A binder at this site had to cover exposed hydrophobic side chains on several helices while accommodating the charged and polar groups around them, which are costly to take out of water. The target was a Nif11 domain-containing protein from Burkholderiales, possibly a single domain of it. All structures and binding outcomes here were computed, not measured.

Target sequence: MSQAVTAFRKFANDNPEVQRELIQITEAAQGFDLTALTALAQRENFNISVQELEAFMAEMADNDELSDFELEMVAAGTPIVCGNTGL

Starting sequence of the 71-residue minibinder: SSPLFMDFLDTVLLAHYVTTKPGASRRQLEKALRALRRMRRRLIRAGASKSAIRVIERFMREIEALLRAMN

Backbone model:
Amino acid sequence: MSQAVTAFRKFANDNPEVQRELIQITEAAQGFDLTALTALAQRENFNISVQELEAFMAEMADNDELSDFELEMVAAGTPIVCGNTGL
Amino acid sequence: SSPLFMDFLDTVLLAHYVTTKPGASRRQLEKALRALRRMRRRLIRAGASKSAIRVIERFMREIEALLRAMN
């Protein structure tokens, strides 16, 4: 995972103007405009390429390690304590 | 707890990927739909803007239609 993608996501989480712009980009297009997203990130000094975003999205879509099983456990109202020993 | 907007962005990126990728699997579409449904509930409880909720609901409708077409 790219450090630049991670840093931009954290920056956007704390920046309401960026949040509004991201929502506007997504609402205006059918789908998501990756070029507009990368241009916004570059304006804020995050060097993110479309290829880095595509890799990030593919990893989320293909990642079976936090599987439907774990999501089913959460949906049933039982928190999963992942990574802890002793359970 | 996870930051709301960061999770929103991740959810939208995932939804975009599975709706634009040729040959997205049923598993990937269902994963995205579950994420979208959770995000919608979180946004409503947080009092998020109507624009944010509309984005989520649009993706939900698109993925639901894709899943129906696979049956």
């Amino acid at each position: 995972m790219s450090q630049a993608v991670t840093a931009f996501r954290k920056f956007a989480n704390d920046n309401p103007e960026v949040q509004r712009e991201l929502i506007q980009i997504t609402e205006a297009a059918q789908g998501f405009d990756l070029t507009a997203l990368t241009a916004l990130a570059q304006r804020e000094n995050f060097n993110i390429s479309v290829q880095e975003l595509e890799a990030f999205m593919a990893e989320m879509a293909d990642n079976d390690e936090l599987s439907d099983f774990e999501l089913e456990m959460v949906a049933a109202g039982t928190p999963i304590v992942c990574g802890n020993t002793g359970l | 707890s996870s930051p709301l907007f960061m999770d929103f962005l991740d959810t939208v990126l995932l939804a975009h990927y599975v709706t634009t990728k040729p040959g997205a699997s049923r598993r990937q579409l269902e994963k995205a739909l579950r994420a979208l449904r959770r995000m919608r509930r979180r946004l409503i409880r947080a009092g998020a803007s109507k624009s944010a909720i509309r984005v989520i609901e649009r993706f939900m409708r698109e993925i639901e239609a894709l899943l129906r077409a696979m049956n």

Each trial made substitutions in the parent sequence, meaning the best binder so far, and was compared with it.

Trial 1 introduced p.Pro3Asp + p.Leu9Ala, and the predicted effect was strongly unfavorable for binding. Leu9, on the binder's first helix, had only grazed target Arg9, Phe32 and Leu37, and alanine made no stable contact. Position 3 remained peripheral, but binder Phe5 lost its hold on target Asn13 and Ile23. Leucine's bulk may have helped seat the helix, although the aspartate could also have been responsible.

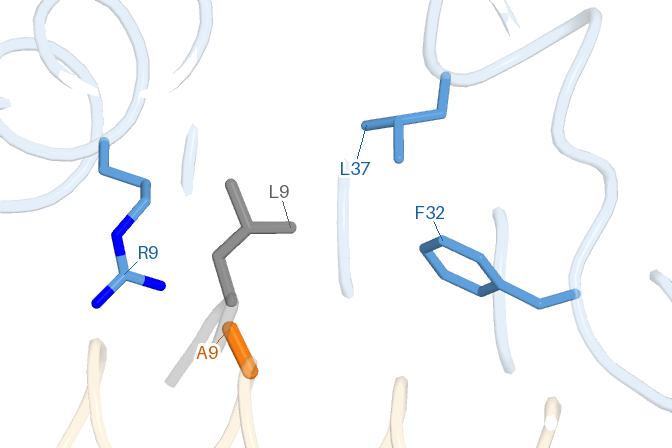
The p.Leu9Ala substitution, with the old side chain in gray, the new one in orange, and target Arg9, Phe32 and Leu37 in blue. In every panel, a dashed line is a polar contact in that particular model; the discussion ignores those that don't recur across predictions.

In trial 2, incorporating p.Leu4Asn + p.Phe5Leu + p.Leu13Ile + p.Leu14Met was predicted to reduce affinity sharply. Binder Phe5 had nestled among target Ala12, Asn13, Gln19, Leu22 and Ile23, whereas leucine reached only Gln19 and Ile23. Binder Ile13 lost target Phe56, the methionine kept its predecessor's partners, and the binder shifted. A new hydrogen bond from binder Asn4 to target Asn13 apparently could not compensate.

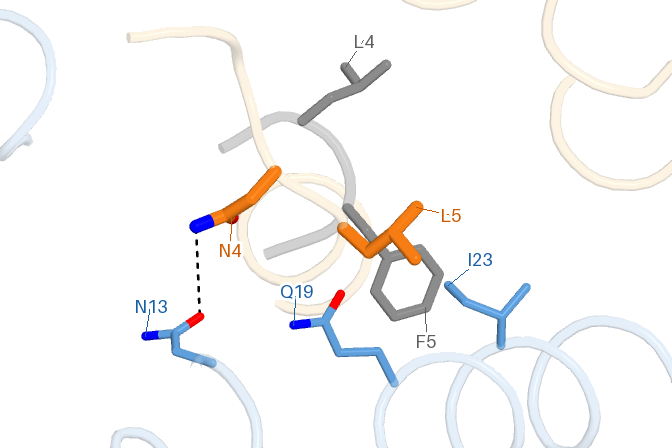
The p.Phe5Leu + p.Leu4Asn substitutions near target Asn13, Gln19 and Ile23, with the old binder superimposed on the new pose.

With p.Pro3Lys + p.Met6Gln in trial 3, affinity was expected to increase. The glutamine kept methionine's contacts with target Arg9 and Asn13, including the backbone hydrogen bond to Asn13, but let go of target Lys10. The new lysine, like proline, only brushed target Asn13. An amide plausibly suited this polar edge better than a thioether, though neither substitution was tested alone. Both entered the parent sequence.

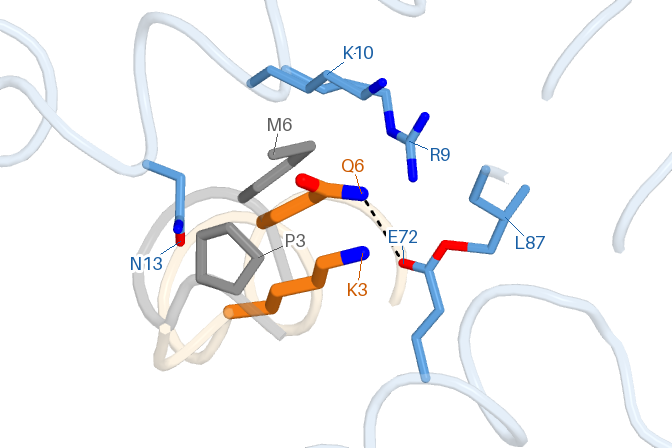
The p.Met6Gln + p.Pro3Lys substitutions with target Arg9, Lys10, Asn13 and Glu72.

Trial 4 introduced p.Phe8Trp, and the computed effect was favorable for binding. Both rings lay against target Ile23 from the first helix, so no new partner explained the gain. The larger indole may have covered that hydrophobic side chain more fully. Trp8 was carried forward in the binder.

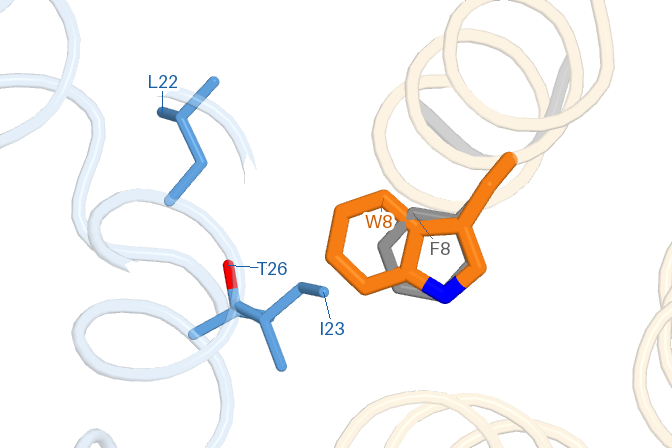
The p.Phe8Trp substitution beside target Leu22, Ile23 and Thr26.

In trial 5, incorporating p.Tyr17Ile was predicted to reduce affinity greatly. The tyrosine, farther along the first helix, had stretched across target Met57, Ala58 and Ala61; isoleucine reached only Met57. Binder Lys31 also lost its hydrogen bond to the backbone of target Met60. Alanines leave a shallow surface on a helix, which a broad ring probably covered better than a short, branched side chain.

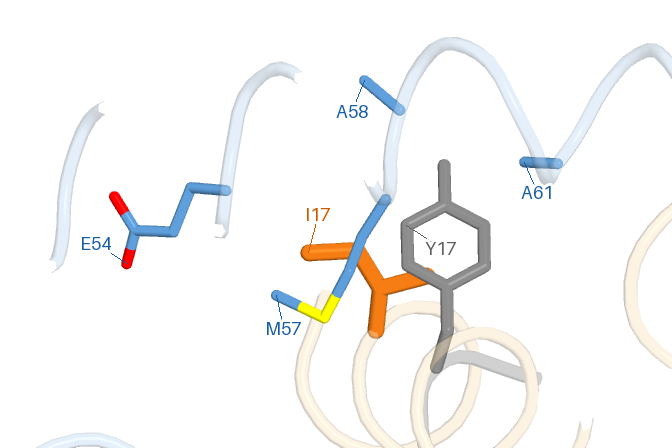
The p.Tyr17Ile substitution opposite target Glu54, Met57, Ala58 and Ala61.

With p.Gln6Glu + p.Tyr17Trp in trial 6, affinity was expected to decrease. The glutamate added a salt bridge to target Arg9 and contact with target Lys10, while tryptophan retained tyrosine's partners. These contacts did not explain the decline. In general, an exposed salt bridge may not repay the cost of stripping water from its charges.

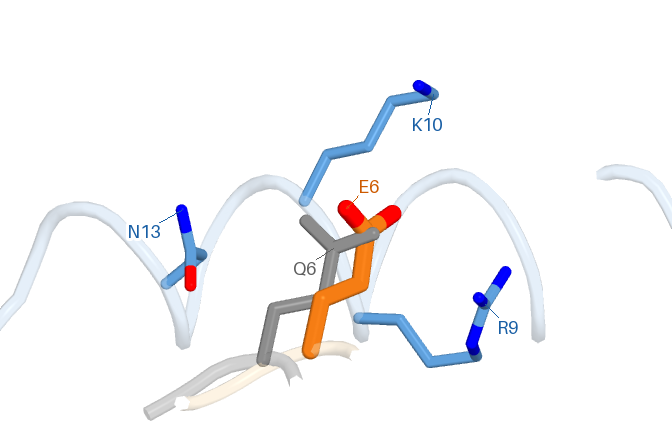
The p.Gln6Glu substitution near target Arg9, Lys10 and Asn13.

Trial 7 introduced p.Phe5Trp + p.Leu13Ile + p.Leu14Ile + p.Tyr17Phe, and the modelled effect was strongly unfavorable for binding. Binder Trp5 lost target Ala12 and reached target Leu87. Binder Ile13 exchanged target Phe56 for Met60, binder Ile14 added target Leu66, and the new phenylalanine kept tyrosine's contacts. The pose moved, and binder Ser2 and Gln6 lost their backbone hydrogen bonds to target Asn13. The indole may have been too bulky here, but its effect was not isolated.

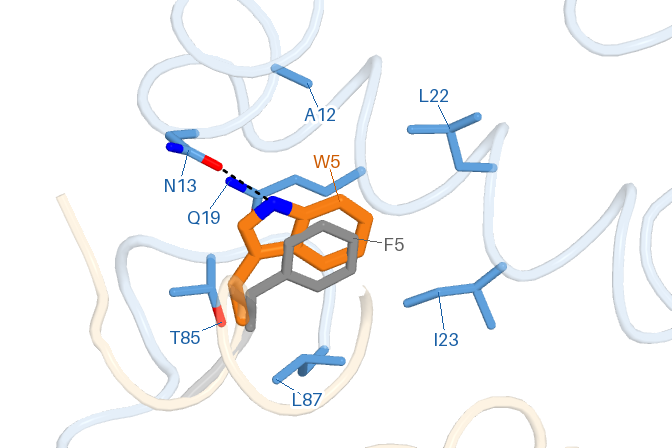
The p.Phe5Trp substitution among target Asn13, Gln19, Leu22, Ile23 and Leu87, with the old binder overlaid on the new pose.

In trial 8, incorporating p.Arg27Lys + p.Ser51His was predicted to leave affinity essentially unaltered. On the binder's second helix, lysine met target Glu65 where arginine had met target Asp64. On the third, histidine preserved serine's hydrogen bond to target Glu27 and also leaned against it. Each replacement seemed to do much the same job as the original, and the parent sequence stood.

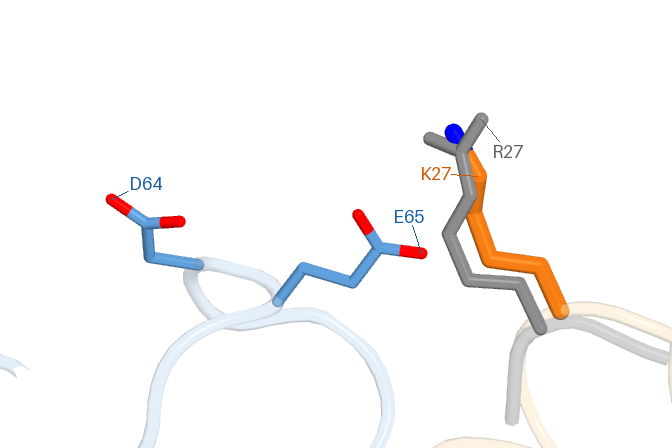
The p.Arg27Lys substitution beside target Asp64 and Glu65.

With p.Phe5Thr + p.Trp8Leu + p.Val12Thr + p.Leu14Phe in trial 9, affinity was expected to fall steeply. Binder Thr5 failed to reach target Leu22 and Ile23, and the new leucine only skimmed Ile23. Binder Thr12 met target Thr26 instead of Phe32, position 14 kept its partners, and the pose changed. Removing the rings around target Ile23 was a plausible contributor.

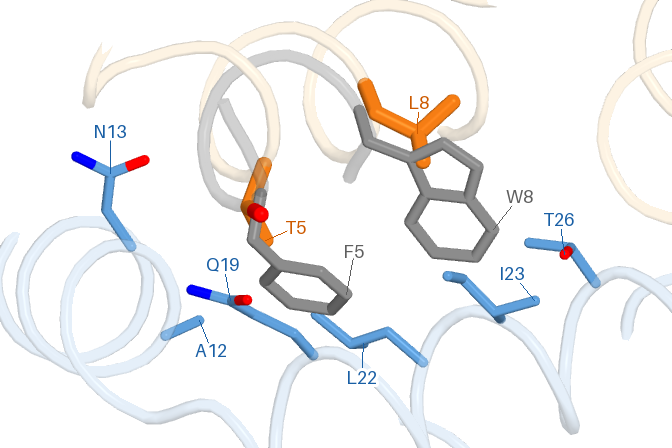
The p.Phe5Thr + p.Trp8Leu substitutions with target Asn13, Gln19, Leu22, Ile23 and Thr26.

Trial 10 introduced p.His16Phe, and the predicted effect was neutral for binding. Phenylalanine occupied histidine's place on the first helix against target Phe32, Leu34 and Met57, but could not hydrogen-bond to the Phe32 backbone. That bond was apparently dispensable. The parent sequence was retained.

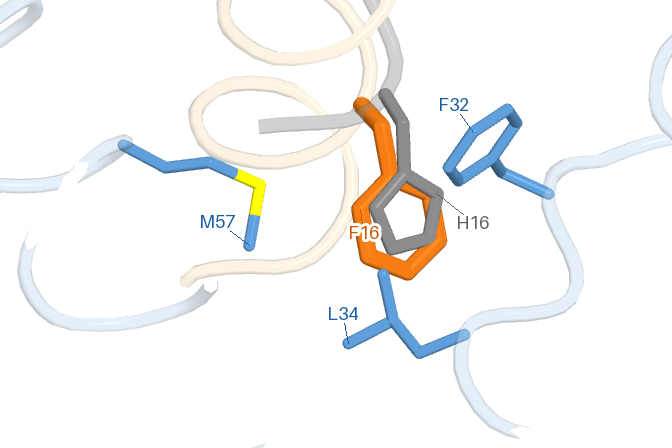
The p.His16Phe substitution with target Phe32, Leu34 and Met57.

In trial 11, incorporating p.Ser2Asn + p.Lys3Thr + p.Asp10Glu + p.Arg27Leu was predicted to reduce affinity. The loop residues at positions 2 and 3 interacted as before. Binder Glu10 kept the salt bridge to target Arg9 and contact with target Met60, but lost target Phe56. Leucine gave up arginine's contact with target Asp64. A longer acid or the loss of positive charge beside an acidic loop could have outweighed the contacts gained elsewhere around target Arg9.

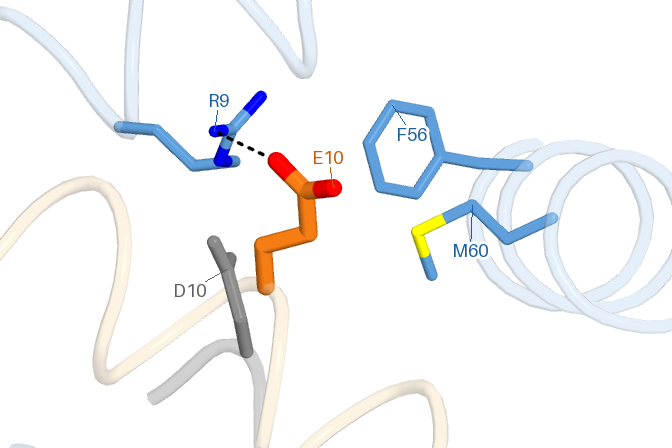
The p.Asp10Glu substitution near target Arg9, Phe56 and Met60.

With p.Phe5Leu + p.Val55Tyr in trial 12, affinity was expected to drop sharply. Leucine again covered only part of the phenylalanine's site, this time missing target Leu22 and Ile23. On the third helix, tyrosine kept target Thr26 but lost Glu27, and binder Arg54 lost its salt bridge to that glutamate. Neighboring binder Ala52 and Arg58 also lost contacts, so crowding by tyrosine may have compounded the poorer fit at position 5.

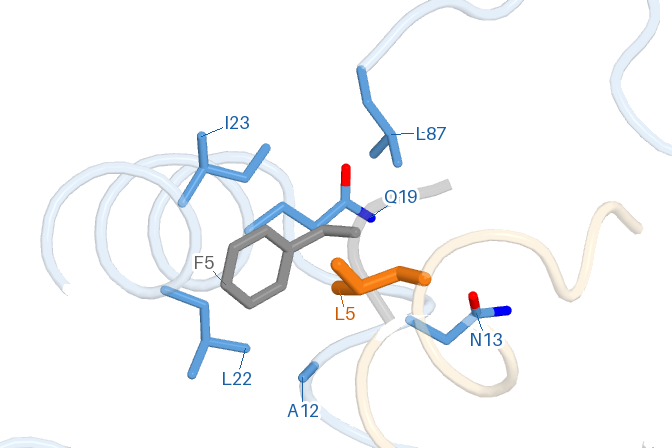
The p.Phe5Leu substitution among target Ala12, Asn13, Gln19, Leu22 and Ile23.

Trial 13 introduced p.Gln6Thr + p.Leu13Ile, and the computed effect was strongly unfavorable for binding. Threonine added a hydrogen bond to target Asn13 but lost target Arg9. Isoleucine retained target Phe32, Phe56 and Met57 and added Met60, yet binder Phe5 lost its contacts with target Asn13 and Ile23. Both new residues branch at the beta carbon, which helices accommodate less readily, so either might have unsettled the first helix.

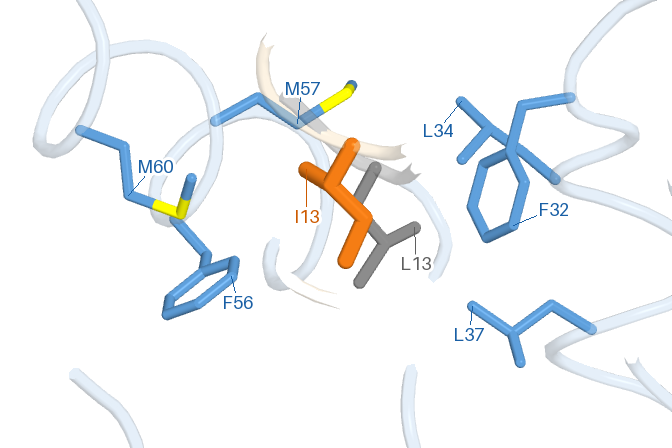
The p.Leu13Ile substitution with target Phe32, Phe56, Met57 and Met60.

In trial 14, incorporating p.His16Thr was predicted to make little difference to affinity. Threonine stayed against target Phe32 and Met57 while losing target Leu34 and the hydrogen bond to the Phe32 backbone. Neither that bond nor a ring seemed necessary here. The parent sequence remained unchanged.

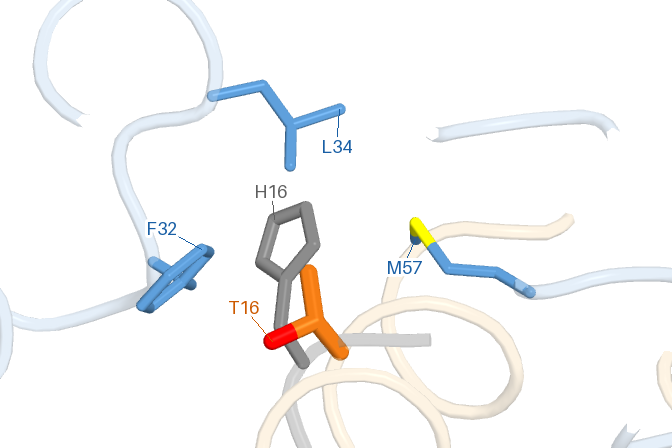
The p.His16Thr substitution beside target Phe32, Leu34 and Met57.

With p.Asp7Glu + p.His16Phe + p.Arg42Glu + p.Lys50Glu in trial 15, affinity was expected to increase. Binder Glu7 reached target Phe69, despite lying near the like charge of target Glu72, and Glu42 on the binder's second helix met target Met73. Neither predecessor had a stable partner, and position 50 still had none. Binder Phe16 kept histidine's nonpolar contacts, while binder Trp8 and Val12 gained target Thr26. Since p.His16Phe alone had been neutral, the gain probably required at least one glutamate. All four substitutions joined the parent sequence.

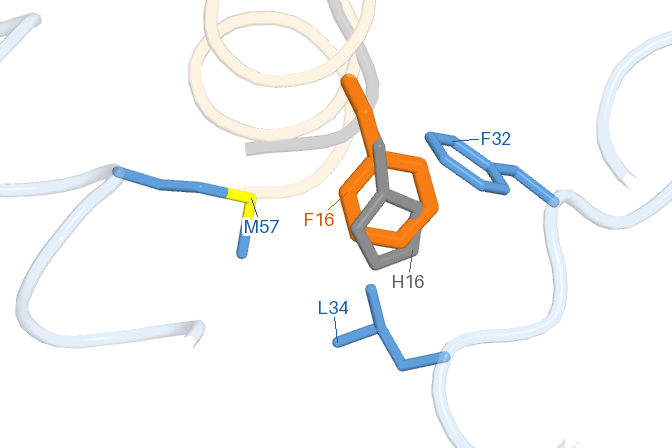
The p.His16Phe substitution near target Phe32, Leu34 and Met57.

Trial 16 introduced p.Glu7Arg + p.Gln28Arg, and the modelled effect was unfavorable for binding. Binder Arg7 removed the like-charge pairing with target Glu72 but lost target Phe69. On the second helix, binder Arg28 replaced a hydrogen bond to target Asp62 with a salt bridge and lost target Ala61. Binder Trp8 and Val12 also withdrew from target Thr26. Better charge matching apparently did not repay the lost packing.

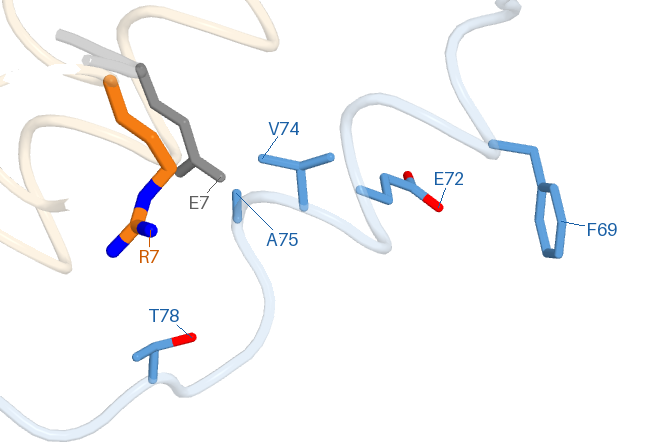
The p.Glu7Arg substitution with target Phe69, Glu72 and Thr78.

The best design came from trial 15 and carried p.Pro3Lys + p.Met6Gln + p.Asp7Glu + p.Phe8Trp + p.His16Phe + p.Arg42Glu + p.Lys50Glu. It was predicted to bind far better than the starting design, with a confidently modelled interface in which binder Lys3 formed a salt bridge to target Glu72.

Final sequence: SSKLFQEWLDTVLLAFYVTTKPGASRRQLEKALRALRRMRRELIRAGASESAIRVIERFMREIEALLRAMN

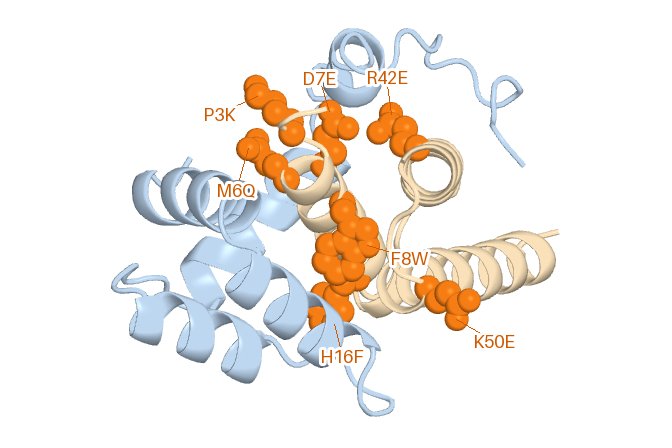
The final complex, with the target in pale blue, the binder in pale orange, and side chains that differ from the start as orange spheres.

The predictions favored an interface carried mainly by the binder's first helix. Single substitutions supported a large ring at position 8, against target Ile23, and tyrosine over isoleucine at 17, across target Met57, Ala58 and Ala61. Evidence from combined substitutions favored binder Phe5 beside target Leu22 and Ile23, and leucines at 9, 13 and 14, the last two covering the target surface from Phe32 and Phe56 to Met60 and Ala61. Position 16 accepted histidine, phenylalanine or threonine.

Around that core, the favored design placed Gln6 and Asp10 by target Arg9, Glu7 by target Phe69, Arg27 and Gln28 by target Asp64 and Asp62, and Arg54 and Val55 by target Glu27. It also preserved backbone hydrogen bonds to target Asn13. Although these changes were never isolated, the predictions argued against resizing binder Phe5, shortening binder Leu9, placing isoleucine at 13, and trading close packing for an extra salt bridge.